# Fitting a nanobody to an acidic helix and an exposed strand

This site on a DUF7684 family protein from Brevundimonas asks a binder to handle two kinds of chemistry at once. A target helix displays the negative charges of Asp64, Asp65 and Asp68, which are costly to bury without partners. Nearby, a target strand offers backbone hydrogen bonds among the greasy side chains of Leu86, Met88 and Trp91.

Every structure and binding verdict here is computed, not measured.

Target sequence: MKVSYLHLPAGGEVPAVGPNEPFKAIVVAEQAVDQDWRAAVSRWLVSTGCLYMMAWGVECASWDDSVDWACLHARDFADLADYENLVMTTWHEQEALAEAFWFAGHCAHHPAVALNTTLIVHISSDERREELLRLYDEAQRD

Starting nanobody: QVQLVESGGGLVQAEGSLRLSCLVSGDTSGYQALGWYRQAPGKQREFVARITNGGKITYADSVRGRFTISKDNSKKTLYLQMGSLQPEDTAVYYCRLKFSIAYWGQGTQVTVSS

The two are predicted to dock like this:
């Protein structure tokens, strides 16, 4: 199981490339963002192979909606019977980040694809790579 | 297998009211939320209202105060009471049941004339 971290300040440049394999994403949102920018990040996640997105933090249900919409838009013009490309999403409100991290490691299974890579997408003004990676690792031991 | 069927749409004059229904069938154990979304011609589908399994209700700003979401567990039905309707509310309205994946209904057309 591989875990990586992406710092993405609100309104920042959306990456061109992602992991080179199907992946889980944990959106750790510490800033409110513009709806169109959230949609752009969501389309990036879906187009680069995200098959399970978990949102925690500021407006986390809106992140869930945005990724679901990006998935539907990509699929509504194609056959919906393809479970291997179904993007799963959850949002995690009124719980600690460690609980969402635990969920990502123990519960976030895709019915058709083994997901061995996890990307933490940190929506924040300040980069906290080592802190979040440590918190993720610690959450798995509970 | 989960199935959602919307009904109650129609043509209504501005300032009028409609009540949408969504009948939910199948195994719903473990769902996170039920909700309403809408899509106007040429626009992206947008969130309208949601009620979580725990009962938390959220509305889009554009409908807060005018629309009311509710559910009746005994009838397995989700409702959207829409009041003070405006032409901008014209859309196909979709019911959504959310687990880690989303199940959608076929939609029901709401048309608000001026």

Numbering runs sequentially along each chain, without an antibody scheme. All substitutions are in the binder, and each trial is compared with the working design, the best so far.

## Trial 1: Ala33Val

Ala33, in CDR1, rests against the target's Trp91. Is predicted binding weaker or stronger with Ala33Val?

Result: Weaker. The model cannot place the binder with confidence. Valine's branched side chain may be too bulky beside the tryptophan ring.

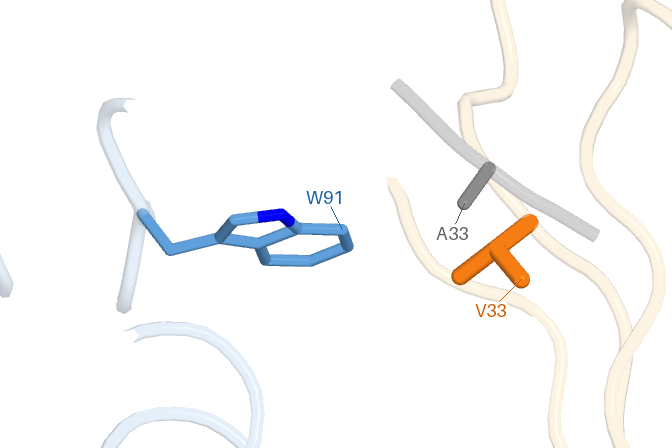
Ala33Val near target Trp91, with the old side chain gray, the new one orange and target residues blue. The close-ups each come from a single predicted structure, whose polar contacts are dashed; the description keeps to bonds found in a majority of the models.

## Trial 2: Phe99Ile and Ser100Leu

In CDR3, Phe99 grazes target Thr89, while Ser100 lies against Met88 and hydrogen-bonds to Thr89, backbone to backbone. Do Phe99Ile and Ser100Leu improve complementarity?

Result: No, predicted binding worsens. No reliable pose emerges. Either substitution could disturb the loop where it pairs with the target strand.

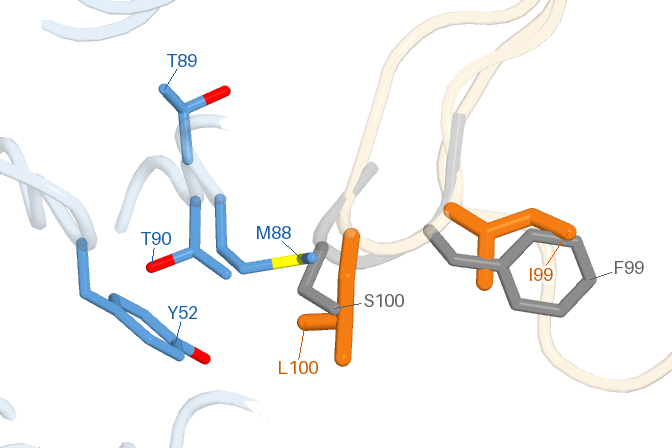
Phe99Ile and Ser100Leu near target Tyr52, Met88, Thr89 and Thr90.

## Trial 3: Ala33Gly and Arg96Leu

Ala33 touches target Trp91, and Arg96 in CDR3 forms salt bridges with Asp64, Asp65 and Asp68. Would Ala33Gly with Arg96Leu make the binder worse or better?

Result: Worse, by prediction, with an uncertain pose. Leucine cannot balance the aspartates and glycine has no side chain to offer the ring, so both are plausible causes.

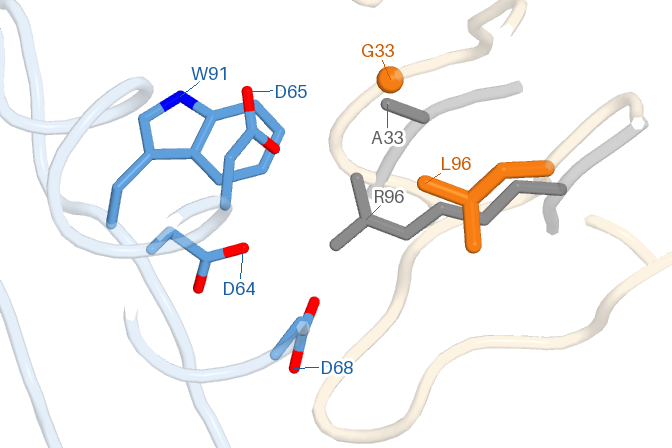
Ala33Gly and Arg96Leu with target Asp64, Asp65, Asp68 and Trp91.

## Trial 4: Arg96Lys and Ile101Phe

Arg96 faces the target's aspartates, while Ile101 in CDR3 sits on its Leu86 and Met88. How would Arg96Lys and Ile101Phe change engagement?

Result: They strengthen predicted engagement, and both enter the working design. Lys96 bridges Asp65 and Asp68 and lies against the latter, but misses Asp64. Phe101 keeps isoleucine's partners. The binder's Lys98 gains a salt bridge to Asp68 and stops packing against Thr89, while its Gln32 loses a hydrogen bond to the Trp91 backbone. Better charge sharing or fuller hydrophobic cover could explain the gain, and this trial cannot separate them.

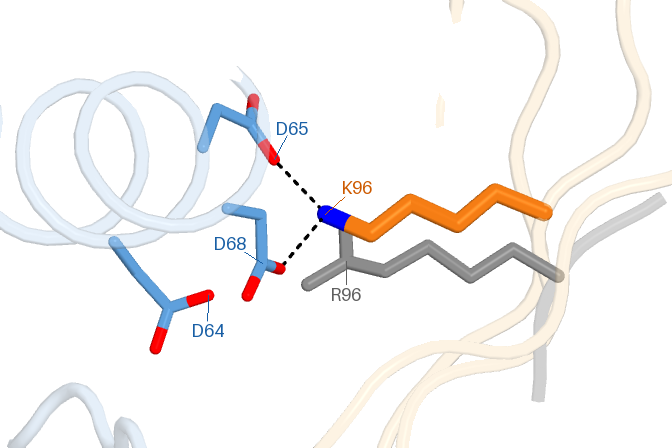
Arg96Lys facing target Asp64, Asp65 and Asp68.

## Trial 5: Gln32Arg

Gln32, in CDR1, now simply leans on target Trp91. Is the modelled binding weaker or stronger with Gln32Arg?

Result: Stronger, so Arg32 is carried forward. It only brushes target Thr89 and Thr90, and the binder's Lys98 loses its hydrogen bond to the Thr89 backbone. These contacts do not explain the gain, although extra positive charge may suit an acidic target.

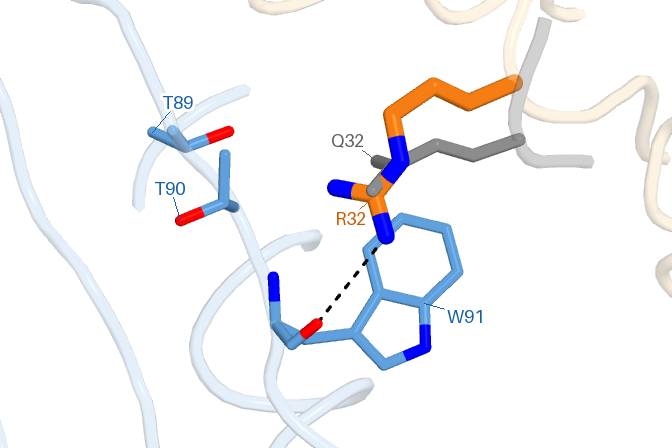
Gln32Arg near target Thr89, Thr90 and Trp91.

## Trial 6: Lys96Tyr and Tyr103Arg

Lys96 pairs with target Asp65 and Asp68, and Tyr103, at the end of CDR3, touches target Leu80. Do Lys96Tyr and Tyr103Arg improve the fit?

Result: No, predicted binding worsens sharply. The model finds no dependable arrangement. A neutral ring among the aspartates is a likely cause, but Arg103 may contribute.

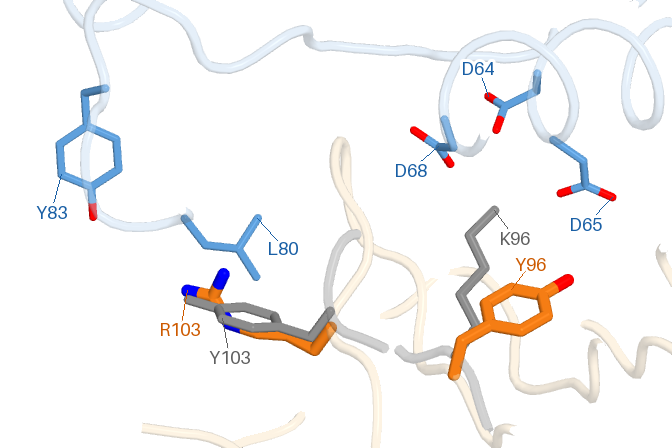
Lys96Tyr and Tyr103Arg with target Asp64, Asp65, Asp68, Leu80 and Tyr83.

## Trial 7: Lys56Phe and Ser100Thr

Lys56, in CDR2, forms a salt bridge with target Glu93, and Ser100 meets Met88 and Thr89. Would Lys56Phe with Ser100Thr make binding worse or better?

Result: Neither, as predicted binding is about the same and the working design stays. Phe56 finds no lasting partner, Thr100 preserves serine's contacts, and the binder's Ala102 loses touch with target Asp68. The Glu93 bridge appears dispensable, unless threonine offsets its loss.

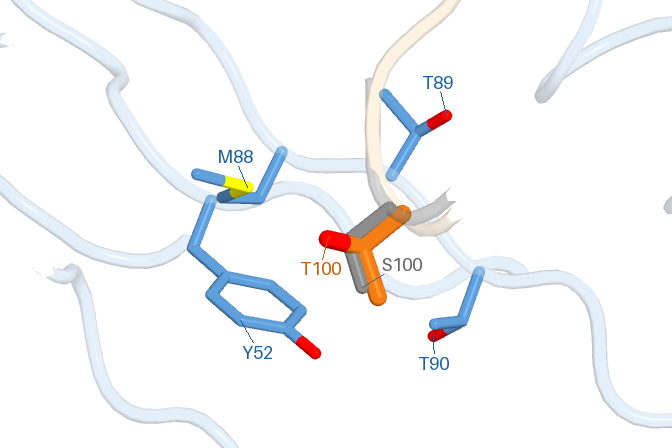
Ser100Thr beside target Tyr52, Met88, Thr89 and Thr90.

## Trial 8: Lys96Arg

Lys96 bridges target Asp65 and Asp68. How would Lys96Arg, which restores the starting residue, change engagement?

Result: It greatly weakens predicted engagement. Arg96 reaches Asp64 again, and the binder's Lys98 regains its hydrogen bond to the Thr89 backbone. However, binder Lys98 and Ala102 both stop packing against Asp68. Arginine's broad tip may prevent a close fit there. With only one substitution involved, the preference for lysine in this design is clear, despite arginine's added salt bridge.

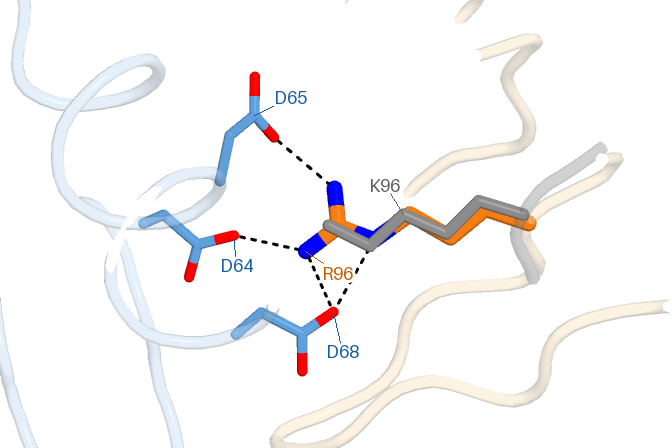
Lys96Arg among target Asp64, Asp65 and Asp68.

## Trial 9: Leu34Met

Leu34, in CDR1, has no consistent contact with the target. Does Leu34Met give weaker or stronger predicted binding?

Result: Neither, to any clear degree, and leucine stays. Methionine also remains out of contact. This position probably faces the nanobody's core, where either hydrophobic residue can serve.

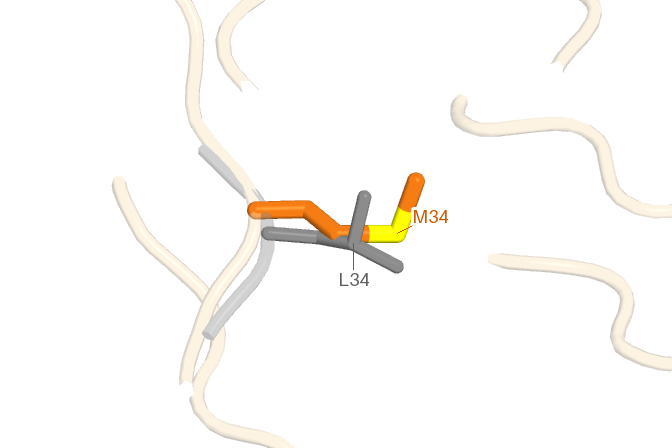
Leu34Met, with no target residue close enough to draw.

## Trial 10: Arg32Lys and Arg50Lys

Arg32 skims target Thr89 and Thr90. Arg50, in CDR2, bridges Asp65 and lies against Trp91. Do Arg32Lys and Arg50Lys improve complementarity?

Result: No, computed binding worsens. Lys32 only grazes Thr90 and Trp91, and Lys50 only grazes Ala61 and Trp91, with no bridge to Asp65. Net charge is unchanged, so shape probably matters: arginine's long reach and flat tip may let position 50 serve both acid and ring. Lys32 could share the blame.

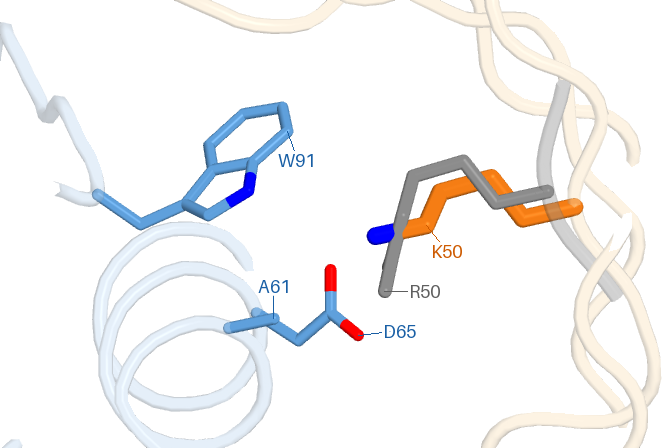
Arg50Lys near target Ala61, Asp65 and Trp91.

## Trial 11: Lys98Ala and Phe101Gly

Lys98, in CDR3, bridges target Asp64 and Asp68, hydrogen-bonds to Thr89, and presses against Asp68 and Trp91. Phe101 covers Leu86 and Met88. Would Lys98Ala with Phe101Gly make the binder worse or better?

Result: Much worse in the prediction, with no trustworthy pose. Removing both side chains likely costs charge pairing and hydrophobic cover together, in unknown proportions.

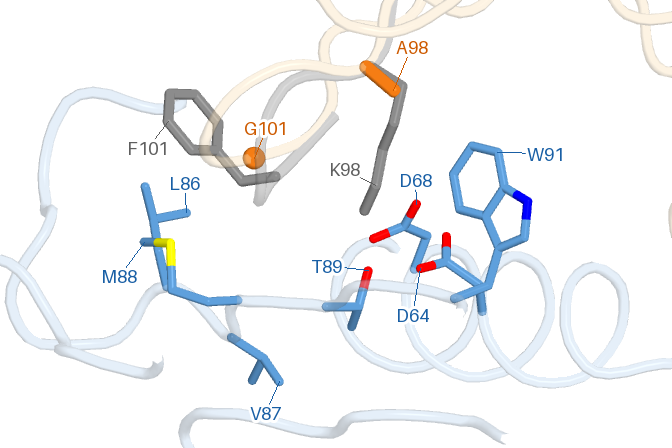
Lys98Ala and Phe101Gly laid onto the earlier design's pose, with target Asp64, Asp68, Leu86, Met88, Thr89 and Trp91.

## Trial 12: Gly54Asn and Tyr103Val

Gly54, in CDR2, makes no regular target contact, while Tyr103 rests on target Leu80. How would Gly54Asn and Tyr103Val change engagement?

Result: They strengthen predicted engagement, and both join the working design. Neither new residue touches the target consistently, so contacts leave the gain unexplained. An effect on loop shape is possible, from either substitution.

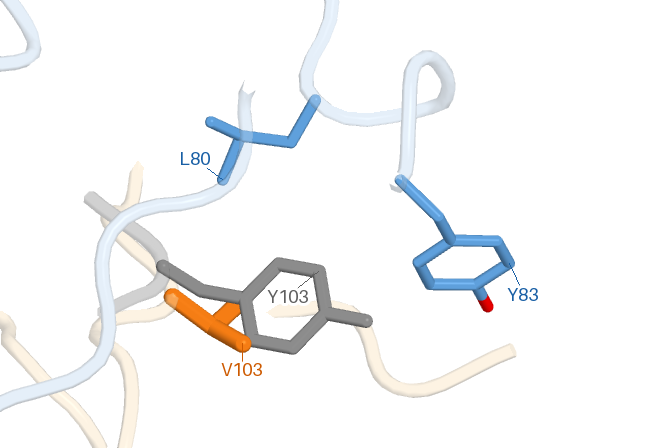
Tyr103Val near target Leu80 and Tyr83.

## Trial 13: Lys98Glu and Ala102Arg

Lys98 links the target's Asp64 and Asp68 with its Thr89 and Trp91, and Ala102 in CDR3 tucks against Asp68. Is predicted binding weaker or stronger with Lys98Glu and Ala102Arg?

Result: Far weaker, and the binder's placement becomes uncertain. Glutamate would be expected to repel the aspartates, while arginine may crowd a space that suited alanine.

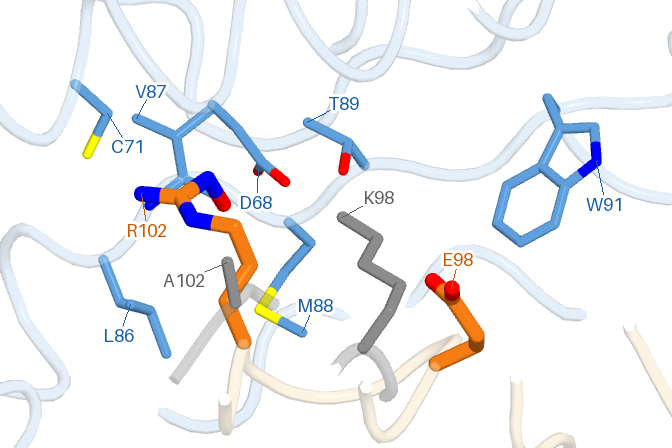
Lys98Glu and Ala102Arg with target Asp68, Cys71, Leu86, Met88, Thr89 and Trp91.

## Trial 14: Phe101Tyr

Phe101 lies over target Leu86 and Met88. Does Phe101Tyr improve complementarity?

Result: No, predicted binding is essentially unchanged, and phenylalanine stays. Tyrosine covers the same residues, suggesting that the ring does the work and the hydroxyl is merely tolerated.

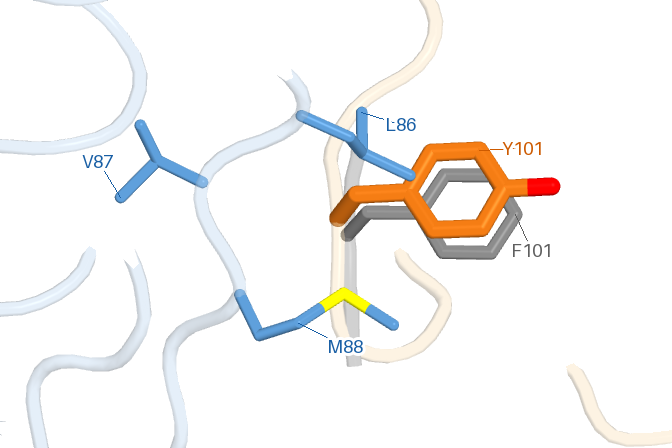
Phe101Tyr against target Leu86, Val87 and Met88.

## Trial 15: Lys96Arg and Ser100Pro

Lys96 engages target Asp65 and Asp68, and Ser100 sits against Met88 while pairing with the Thr89 backbone. Would Lys96Arg with Ser100Pro make binding worse or better?

Result: Far worse, according to the model. Pro100 keeps serine's contacts and adds Thr90. Arg96 again reaches Asp64, and the binder's Ala102 again leaves Asp68. Arginine alone did similar damage in trial 8, so proline need not be at fault, though it provides no rescue.

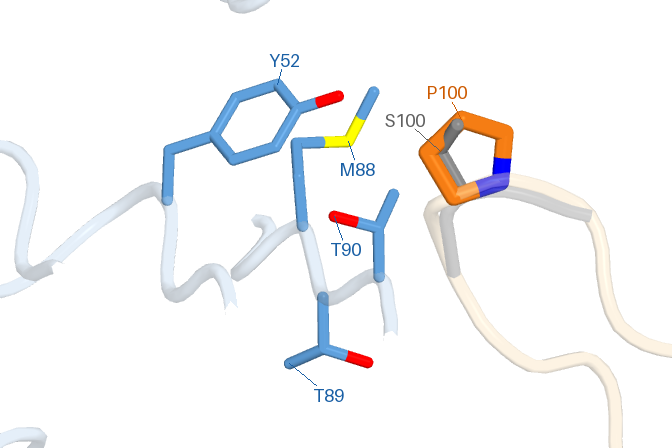
Ser100Pro beside target Tyr52, Met88, Thr89 and Thr90.

## Trial 16: Arg32Asn and Arg50Leu

Arg32 lightly touches target Thr90, while Arg50 engages Asp65 and Trp91. How would Arg32Asn and Arg50Leu change engagement?

Result: They weaken predicted engagement severely. Neither replacement holds a target contact. In the binder's framework, Arg45 gains a hydrogen bond to the Asp65 backbone, Tyr94 meets Trp69 and Trp104 meets Asp68. These gains evidently fail to compensate, perhaps because both positive charges and the Arg50 contacts are gone.

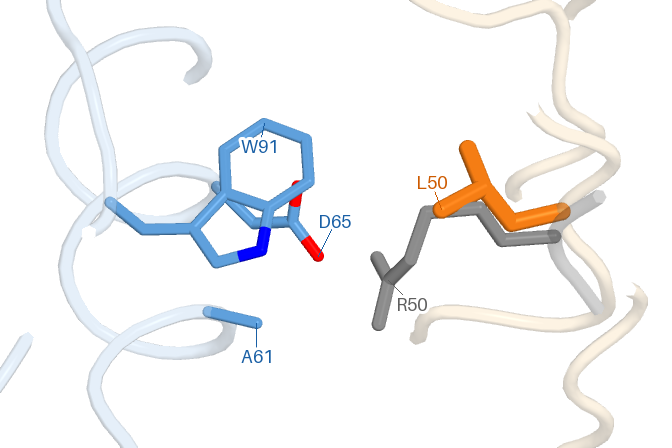
Arg50Leu near target Ala61, Asp65 and Trp91.

## What this target wants

The best design comes from trial 12 and carries Gln32Arg, Gly54Asn, Arg96Lys, Ile101Phe and Tyr103Val. Its interface is modelled with confidence, and its predicted binding is far better than that of the start.

Final nanobody: QVQLVESGGGLVQAEGSLRLSCLVSGDTSGYRALGWYRQAPGKQREFVARITNNGKITYADSVRGRFTISKDNSKKTLYLQMGSLQPEDTAVYYCKLKFSFAVWGQGTQVTVSS

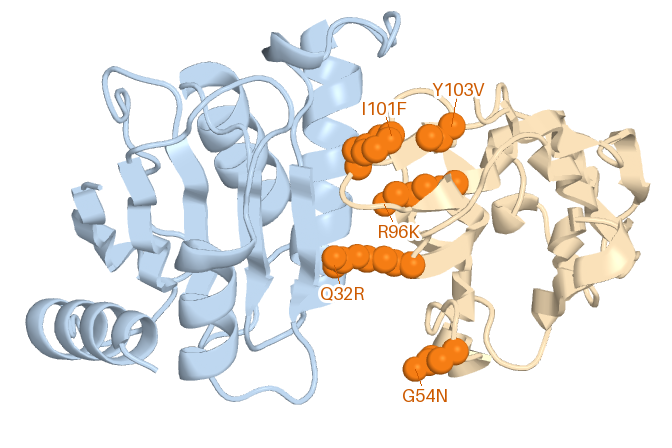
The final complex, with the target pale blue, the binder pale orange and side chains that differ from the start as orange spheres.

The predictions favor positive side chains of particular shapes at the acidic helix: binder Lys96 for Asp65 and Asp68, Lys98 for Asp64 and Asp68, and Arg50 for Asp65 and neighboring Trp91. The evidence is firmest for Lys96, since the other two change only in pairs.

Along the target strand, they favor serine or threonine at binder position 100, pairing with the Thr89 backbone, and phenylalanine or tyrosine at 101 over Leu86 and Met88. Small alanines appear to suit 33 and 102. Arg32 and the Asn54 and Val103 pair help for reasons the contacts do not reveal, while 34 and 56 seem tolerant. The framework completes the interface, untested by substitution, with binder Tyr37 on target Asp65, Gln39 and Arg45 on Trp69, and Trp104 on Leu72.

The predictions discourage neutral or acidic residues facing the aspartates, valine at 33, and treating lysine and arginine as interchangeable, even when the swap adds a salt bridge.